# Antibody substitutions against a YheU family protein

The target was a small YheU family protein from Legionellaceae. Its binding site combined one face of a helix, a pair of strands with their connecting loop, and residues near the amino terminus.

Target sequence: MIEIDSSLLSKAHLDSLISQIIAQKAAYDGADKRGIDEKKQQLLQQIQQGLSVIVYDAKDHFYDVISAEEFQKSCP

Starting antibody Fv: VH: EVQLVQSGAEVKKPGASVKVSCKASGYDLAFYPTHWVRQAPGQGLEWIGGILPVAGRRIYRRKFQGRVTMTADTSTSTVYMELSSLRSEDTAVYYCARFDFNGLSYWGQGTLVTVSS VL: DVQVTQSPSSLSASVGDRVTITCRSSQSLLSDRGRNMLSWYLHKPGKAPQLLIYEASKRASGVPDRFSGSGSGTDFTLTISSLQPEDFATYYCMQGLDDRLTFGQGTKVEIK

Computed backbone of the complex, before any changes:
């Protein structure tokens, strides 16, 4: 997993990336689109607070948002 | 509509460098890996390398390490591939392509680079 | 480095024939999420390559039903159930496990 430093992204780029992650999860899981805006704001808040980080999985070729604790456990 | 448009054909002498551009439209190139693939006359497809701009990540095929540089300008939505110390065997059509969940889904039209003395 | 080898290198076929092309990888292409990171491409002279199949078996958008892919791990197959005039081309498999890509050497499908 490769961390994407969200502090280096413009507000527009960060918003776009989070929207893409949510859309990919919804399409892949067949999830209901209700509350997508709410979920997006929760993720943005968690990232801003340092509770979650944006990652890129180079092996499976996807972006994700995972907890900072989970990311630290995956670091060698 | 996703589209990749490459710069025009180039003729170079051995030992020179070439820089091929790939302009993306219809998406934000920062968030998708762009890969470069070439085909020399009578040969198959050969992967050269890739760049993921948002991560600052560049991966090159070992054979090209030290001769290839990939850069991106997100403000102009353009990726560049520069190949130095050109040889006659570098004569090929060079393609850029966007990698996504579906593989190399979108390709540029190709750029013929001819290396001749 | 991951190696991929196609078979055959070329074949001759008639319109309506069933065509099968195989791709073998030197190591498993199964990702941690259970995705088979192999894709198939069609390439005609003077045109850019075209994605046909991704994740070993999933058809790309706009690809006709006569194209199908199968296999898992190291052994993969592209099948054209009934060859059409527009299908005479060179076909490539590609491994996409991690950031490093490897193409097979290609299979040229020619009119008999």
């Amino acid at each position: 997993m490769i961390e994407i430093d969200s502090s280096l992204l413009s507000k527009a780029h960060l918003d776009s990336l989070i929207s893409q992650i949510i859309a990919q999860k919804a399409a892949y899981d067949g999830a209901d689109k209700r509350g997508i805006d709410e979920k997006k704001q929760q993720l943005l808040q968690q990232i801003q607070q340092g509770l979650s980080v944006i990652v890129y999985d180079a092996k499976d070729h996807f972006y994700d948002v995972i907890s900072a604790e989970e990311f630290q456990k995956s670091c060698p | 509509e996703v589209q990749l448009v490459q710069s025009g054909a180039e003729v170079k002498k051995p030992g020179a460098s070439v820089k091929v551009s790939c302009k993306a439209s219809g998406y934000d190139l920062a968030f998708y890996p762009t890969h470069w693939v070439r085909q020399a006359p009578g040969q198959g497809l050969e992967w050269i390398g890739g760049i993921l701009p948002v991560a600052g990540r560049r991966i090159y095929r070992r054979k090209f390490q030290g001769r290839v540089t990939m850069t991106a300008d997100t403000s102009t939505s353009t990726v560049y591939m520069e190949l130095s110390s050109l040889r006659s065997e570098d004569t090929a059509v060079y393609y850029c392509a966007r990698f996504d969940f579906n593989g190399l889904s979108y390709w540029g039209q190709g750029t013929l680079v001819t290396v001749s003395s | 480095d991951v190696q991929v080898t196609q078979s055959p290198s070329s074949l001759s076929a008639s319109v309506g024939d069933r065509v099968t092309i195989t791709c073998r990888s030197s190591q498993s292409l199964l990702s941690d999420r259970g995705r088979n990171m192999l894709s198939w491409y069609l390439h005609k002279p003077g045109k850019a390559p075209q994605l046909l199949i991704y994740e070993a078996s999933k058809r790309a958008s706009g690809v006709p039903d006569r194209f199908s892919g199968s296999g898992s791990g190291t052994d993969f197959t592209l099948t054209i159930s009934s060859l059409q005039p527009e299908d005479f081309a060179t076909y490539y498999c590609m491994q996409g496990l991690d950031d490093r890509l490897t193409f097979g050497q290609g299979t040229k499908v020619e009119i008999k």

All structures and binding effects described here were computed, not measured. Antibody residues are labelled VH or VL and numbered sequentially along each chain.

At the start, CDR-H1 met the target helix at His13 and Leu17, while CDR-H2 covered target Ile2, Ile4, Tyr56 and Tyr63. CDR-H3 and CDR-L3 reached target His61, and CDR-L1 made polar contacts around target Asp60. This design served as the first running best.

## VH A55W

Predicted affinity for the A55W variant fell sharply. VH Ala55, in CDR-H2, had only grazed target Ile2 and Ile4, and with tryptophan the complex could not be modelled reliably. There was probably too little room for an indole ring in place of a methyl group.

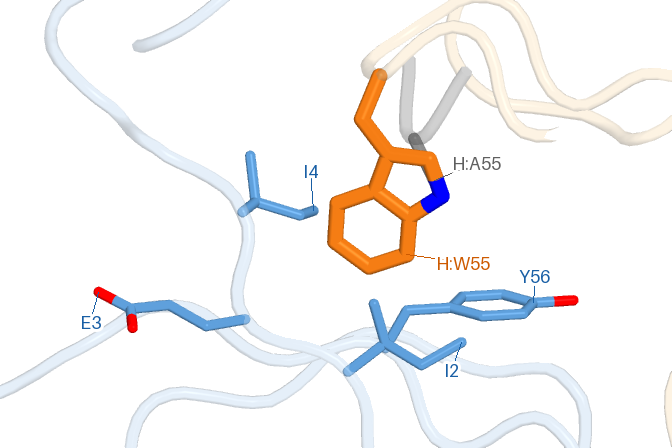
VH A55W beside target Ile2, Ile4 and Tyr56, with the old side chain gray, the new one orange and target residues blue. Throughout, dashed lines are the polar contacts of just the one model drawn; a bond that most other predictions lack is treated as absent in the text.

## VH R57I

What R57I produced was essentially unaltered predicted binding. Arginine and isoleucine at this CDR-H2 position both rested against target Ile2, suggesting that the contact relied on aliphatic carbon more than on charge. Arginine was retained.

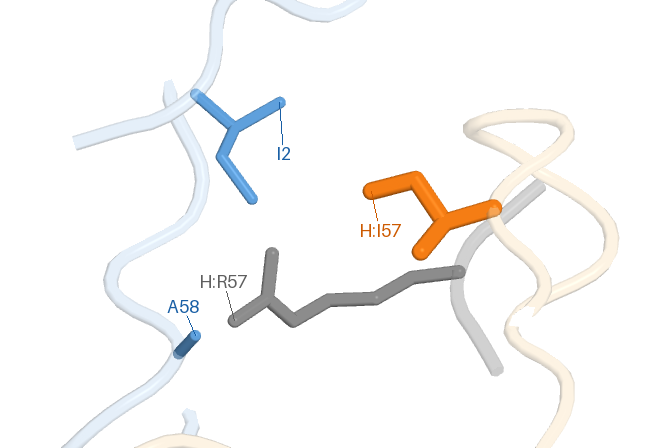
VH R57I beside target Ile2 and Ala58.

## VH L52Y

My read on the L52Y prediction was a probable loss in affinity. VH Leu52, in CDR-H2, had lain against target Tyr56, whereas the variant had no dependable placement. A longer, rigid ring may have fitted poorly there, and leucine stayed.

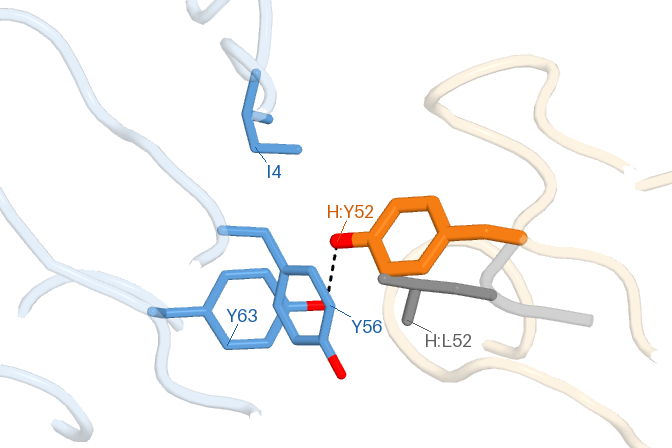
VH L52Y beside target Ile4, Tyr56 and Tyr63.

## VH F101H

Binding was computed for F101H, and the result was a gain over the running best. VH Phe101, in CDR-H3, had made no consistent target contact. Histidine lightly touched target His61, and elsewhere VH Thr74 came against target His13. A more polar residue may have suited this edge of the interface, although such slight contact explained little. The variant became the running best.

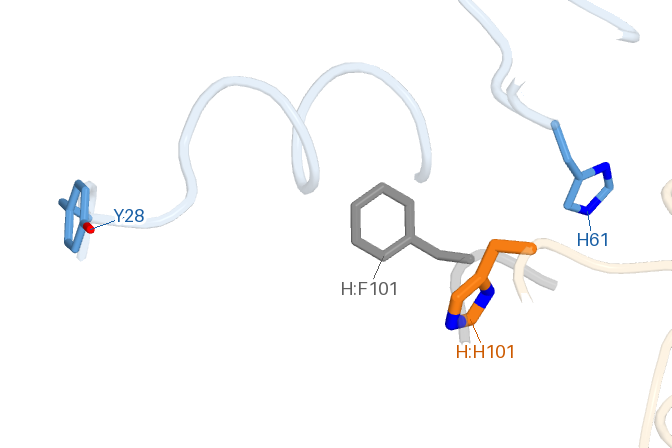
VH F101H beside target Tyr28 and His61.

## VH F31T

Predicted affinity for F31T stayed about the same. VH Phe31, in CDR-H1, had covered target His13, Ser16 and Leu17. Threonine kept the Leu17 contact and the backbone hydrogen bond to target Tyr63, and added a hydrogen bond to target Gln20.

VH Asp28, Ala30 and Tyr32 also gained contacts with the helix, while VH Thr74 lost its own. The new contacts may have compensated for the missing ring, but the substitution was not kept.

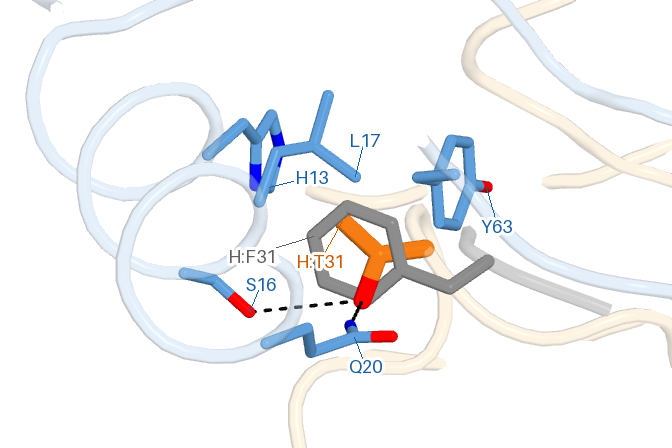
VH F31T beside target His13, Ser16, Leu17, Gln20 and Tyr63.

## VH F31W and VH L52S

Together, F31W and L52S produced much weaker predicted binding. VH Phe31 had contacted the target helix and VH Leu52 target Tyr56, but no reliable arrangement emerged for their replacements. Tryptophan could have crowded the helix, or serine could have left the tyrosine uncovered. The two effects could not be separated, and both substitutions were dropped.

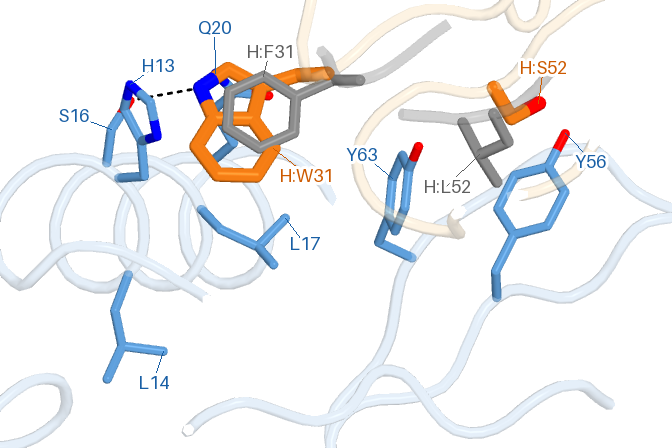
VH F31W and VH L52S with target His13, Leu17, Tyr56 and Tyr63.

## VH Y32H

I read the Y32H prediction as probably no real difference. VH Tyr32, in CDR-H1, had lacked a steady partner, and histidine only brushed target Tyr63. Neither ring seemed to contribute much, and tyrosine remained.

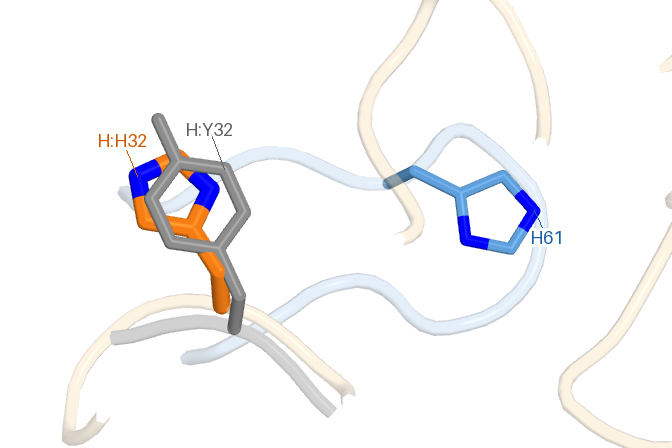
VH Y32H beside target His61.

## VH F31M and VH H101S

For F31M with H101S, computed binding was on a par with the running best. VH Met31 lost the contact with target His13 but preserved those with Ser16 and Leu17 and the backbone hydrogen bond to Tyr63. Its flexible, nonpolar chain plausibly stood in for the ring. VH Ser101, polar like histidine, similarly skimmed target His61. Neither substitution was carried forward.

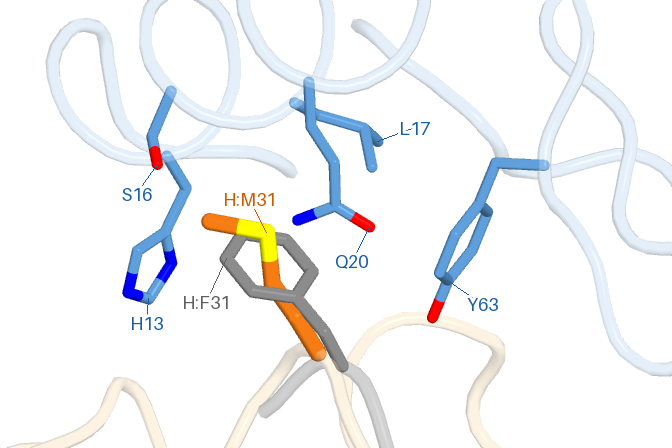
VH F31M beside target His13, Ser16, Leu17 and Tyr63.

## VH D28I and VL D98N

Predicted affinity went up for D28I with D98N. In CDR-H1, VH Ile28 replaced the aspartate's hydrogen bond to target His13 with a nonpolar contact. In CDR-L3, VL Asp98 had no stable contact in the running best, while asparagine lightly met target Ala58 and Lys59. VH Thr74 lost contact with target His13.

Each substitution removed a negative charge, which might have helped against an acidic target, but neither could be credited alone. Both joined VH F101H in the running best.

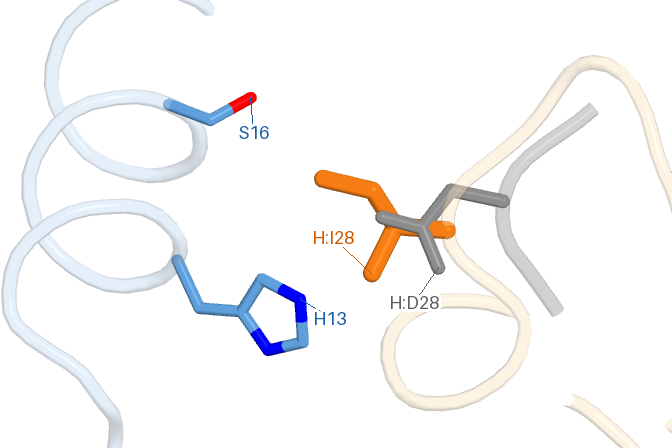
VH D28I beside target His13 and Ser16.

## VL D32Y

What D32Y produced was weaker modelled binding. In the running best, VL Asp32 of CDR-L1 had sat at the fringe of target Lys59 and Asp60, and tyrosine kept only a faint contact with Asp60. Lost attraction to the lysine was one possible cause, though these contacts were too slight to establish it. Aspartate stayed.

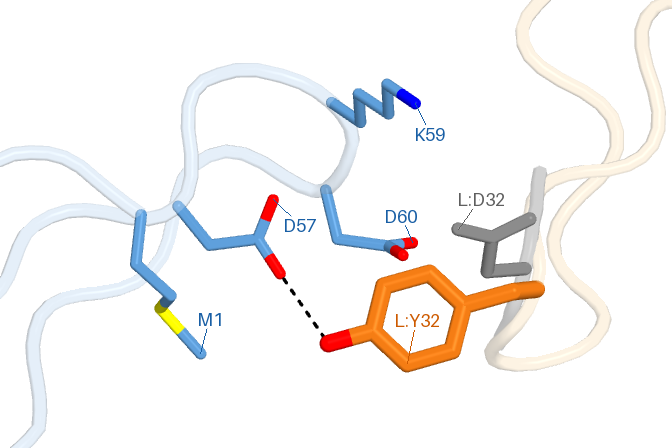
VL D32Y beside target Asp57, Lys59 and Asp60.

## VL L97F

My read on L97F was probably no real change in predicted affinity. VL Leu97, in CDR-L3, had grazed target Lys59. Phenylalanine also reached target Ala58 and His61, but all its contacts were marginal, so the added bulk apparently buried little useful surface. Leucine was retained.

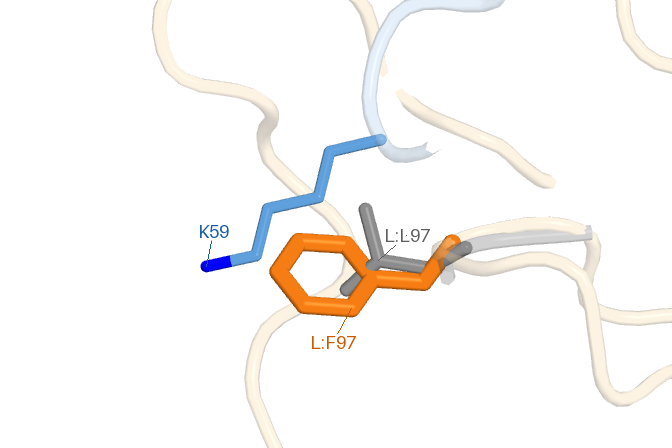
VL L97F beside target Lys59.

## VH A55L and VH R57I

Binding was computed for A55L with R57I, and the result was a large loss relative to the running best. VH Leu55 pressed against target Ile2, Ile4 and Tyr56, where alanine had made little contact, while VH Ile57 scarcely reached Ile2. VH Phe31 gained contact with target Tyr63 but lost Ser16, VH Val54 lost target Leu9, and VL Asp32 formed a salt bridge with target Lys59.

Because R57I alone had been neutral earlier and A55W had fared badly, bulk at VH position 55 was the likelier cause, perhaps by shifting the antibody. New contacts did not guarantee a better fit, and the pair was discarded.

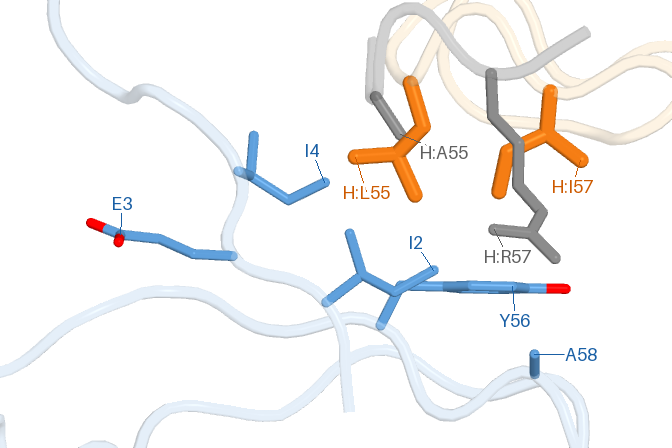
VH A55L and VH R57I with target Ile2, Ile4, Tyr56 and Ala58.

## VH L52N and VL N98L

Predicted affinity dropped steeply for L52N with N98L. VH Leu52 had leaned on target Tyr56, and VL Asn98 had bordered target Ala58 and Lys59. The variant could not be placed with confidence and was set aside. A polar amide may have served the tyrosine ring poorly, in keeping with the other replacements of VH Leu52, but the VL substitution could also have contributed.

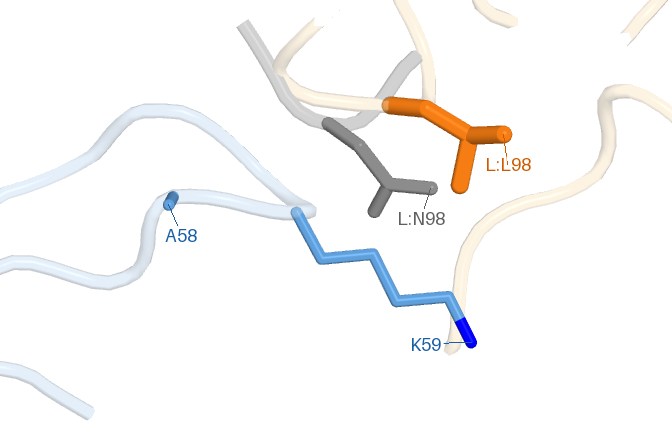
VL N98L beside target Ala58 and Lys59.

## VH F31Y and VL D99E

F31Y with D99E produced far weaker predicted binding. VH Phe31 had fitted against the target helix, while VL Asp99, in CDR-L3, had just reached target Ala58 and His61. The new geometry was too uncertain to explain the loss, although either the added hydroxyl or the longer acid might have caused crowding. Neither was kept.

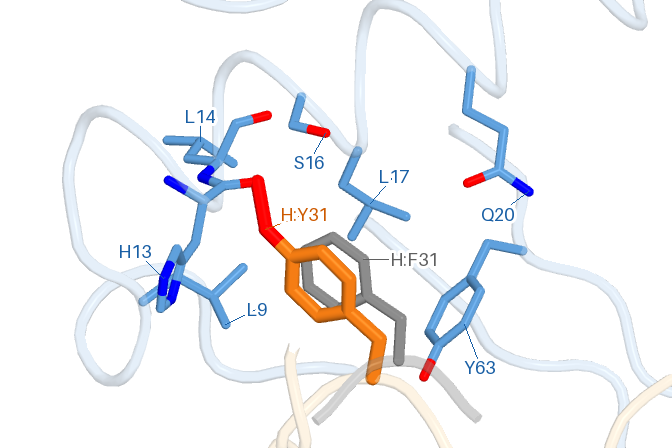
VH F31Y beside target His13, Ser16, Leu17 and Tyr63.

## VH P33V

I read the P33V prediction as a probable gain in affinity. VH Pro33, in CDR-H1, had lightly touched target Tyr56, and valine added only a glancing contact with target His61. The clearer changes lay elsewhere: VL Asp32 formed a salt bridge with target Lys59, VL Met37 settled against target Asp60, and VL Asp99 hydrogen-bonded to target Tyr56.

Releasing proline's backbone constraint may have let the two antibody chains seat better on the target. The variant became the running best.

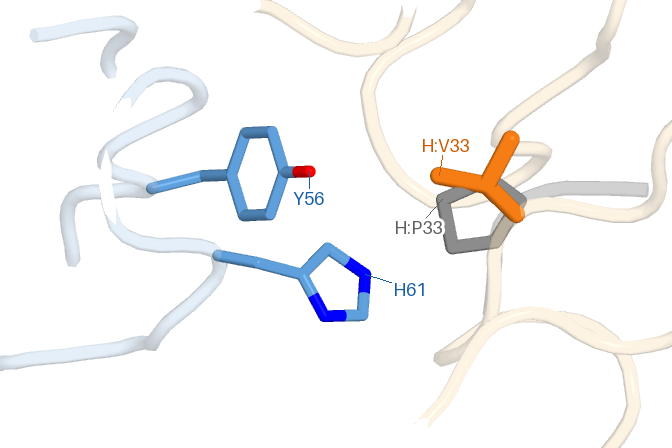
VH P33V beside target Tyr56 and His61.

## VH R57Y

For R57Y, computed binding showed a loss relative to the running best. Tyrosine, like arginine, lay against target Ile2, but the VL contacts gained with P33V disappeared. Since isoleucine alone had been tolerated here, the rigid ring seemed a likelier cause than the missing charge. Arginine stayed.

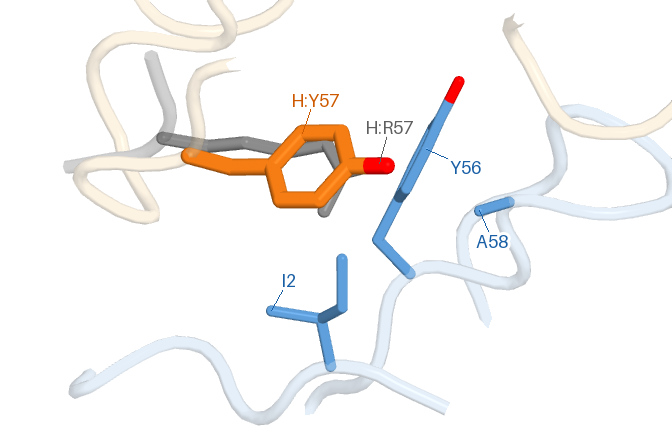
VH R57Y beside target Ile2, Tyr56 and Ala58.

## The final design

The best design carried VH D28I, P33V and F101H together with VL D98N. Its predicted binding was far better than that of the start, and its interface was modelled with moderate confidence.

Final sequence: VH: EVQLVQSGAEVKKPGASVKVSCKASGYILAFYVTHWVRQAPGQGLEWIGGILPVAGRRIYRRKFQGRVTMTADTSTSTVYMELSSLRSEDTAVYYCARFDHNGLSYWGQGTLVTVSS VL: DVQVTQSPSSLSASVGDRVTITCRSSQSLLSDRGRNMLSWYLHKPGKAPQLLIYEASKRASGVPDRFSGSGSGTDFTLTISSLQPEDFATYYCMQGLNDRLTFGQGTKVEIK

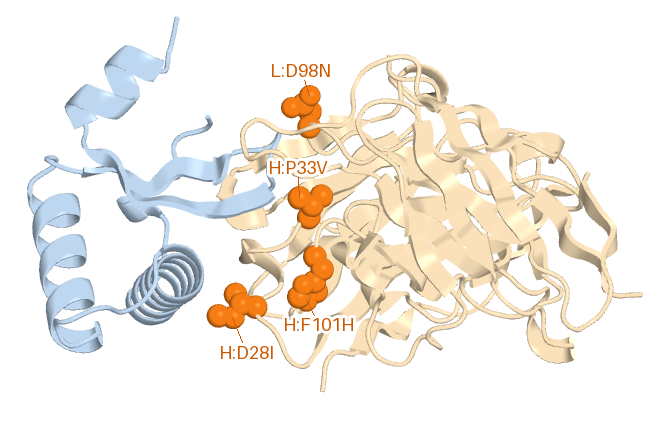
The final complex, with the target pale blue, the antibody pale orange and side chains that differ from the start as orange spheres.

## What the predictions favored

On the target helix, the predictions favored VH Ile28 against His13 and VH Phe31 across His13, Ser16 and Leu17. VH position 31 also accepted threonine and, in a paired substitution, methionine. Tryptophan and tyrosine there appeared only in pairs that fared much worse.

The target's hydrophobic patch was best matched by aliphatic surfaces: VH Leu52 on Tyr56, VH Val54 on Ile4, Leu9 and Tyr63, and arginine or isoleucine at VH position 57 on Ile2. The predictions argued against replacing VH Leu52, putting a bulky residue in place of VH Ala55, or placing tyrosine at VH position 57.

Around the target's charged loop, the favored partners were largely polar. VL Ser31, Arg33 and Arg35 surrounded target Asp60, while VL Asp32 paired with target Lys59 and was preferred to tyrosine. On the flanking strands, VL Asp99 hydrogen-bonded to target Tyr56 and VH Phe99 covered target His61.

At the margins, the predictions favored valine over proline at VH position 33, histidine over phenylalanine at VH position 101 and, in company with VH Ile28, a neutral asparagine at VL position 98.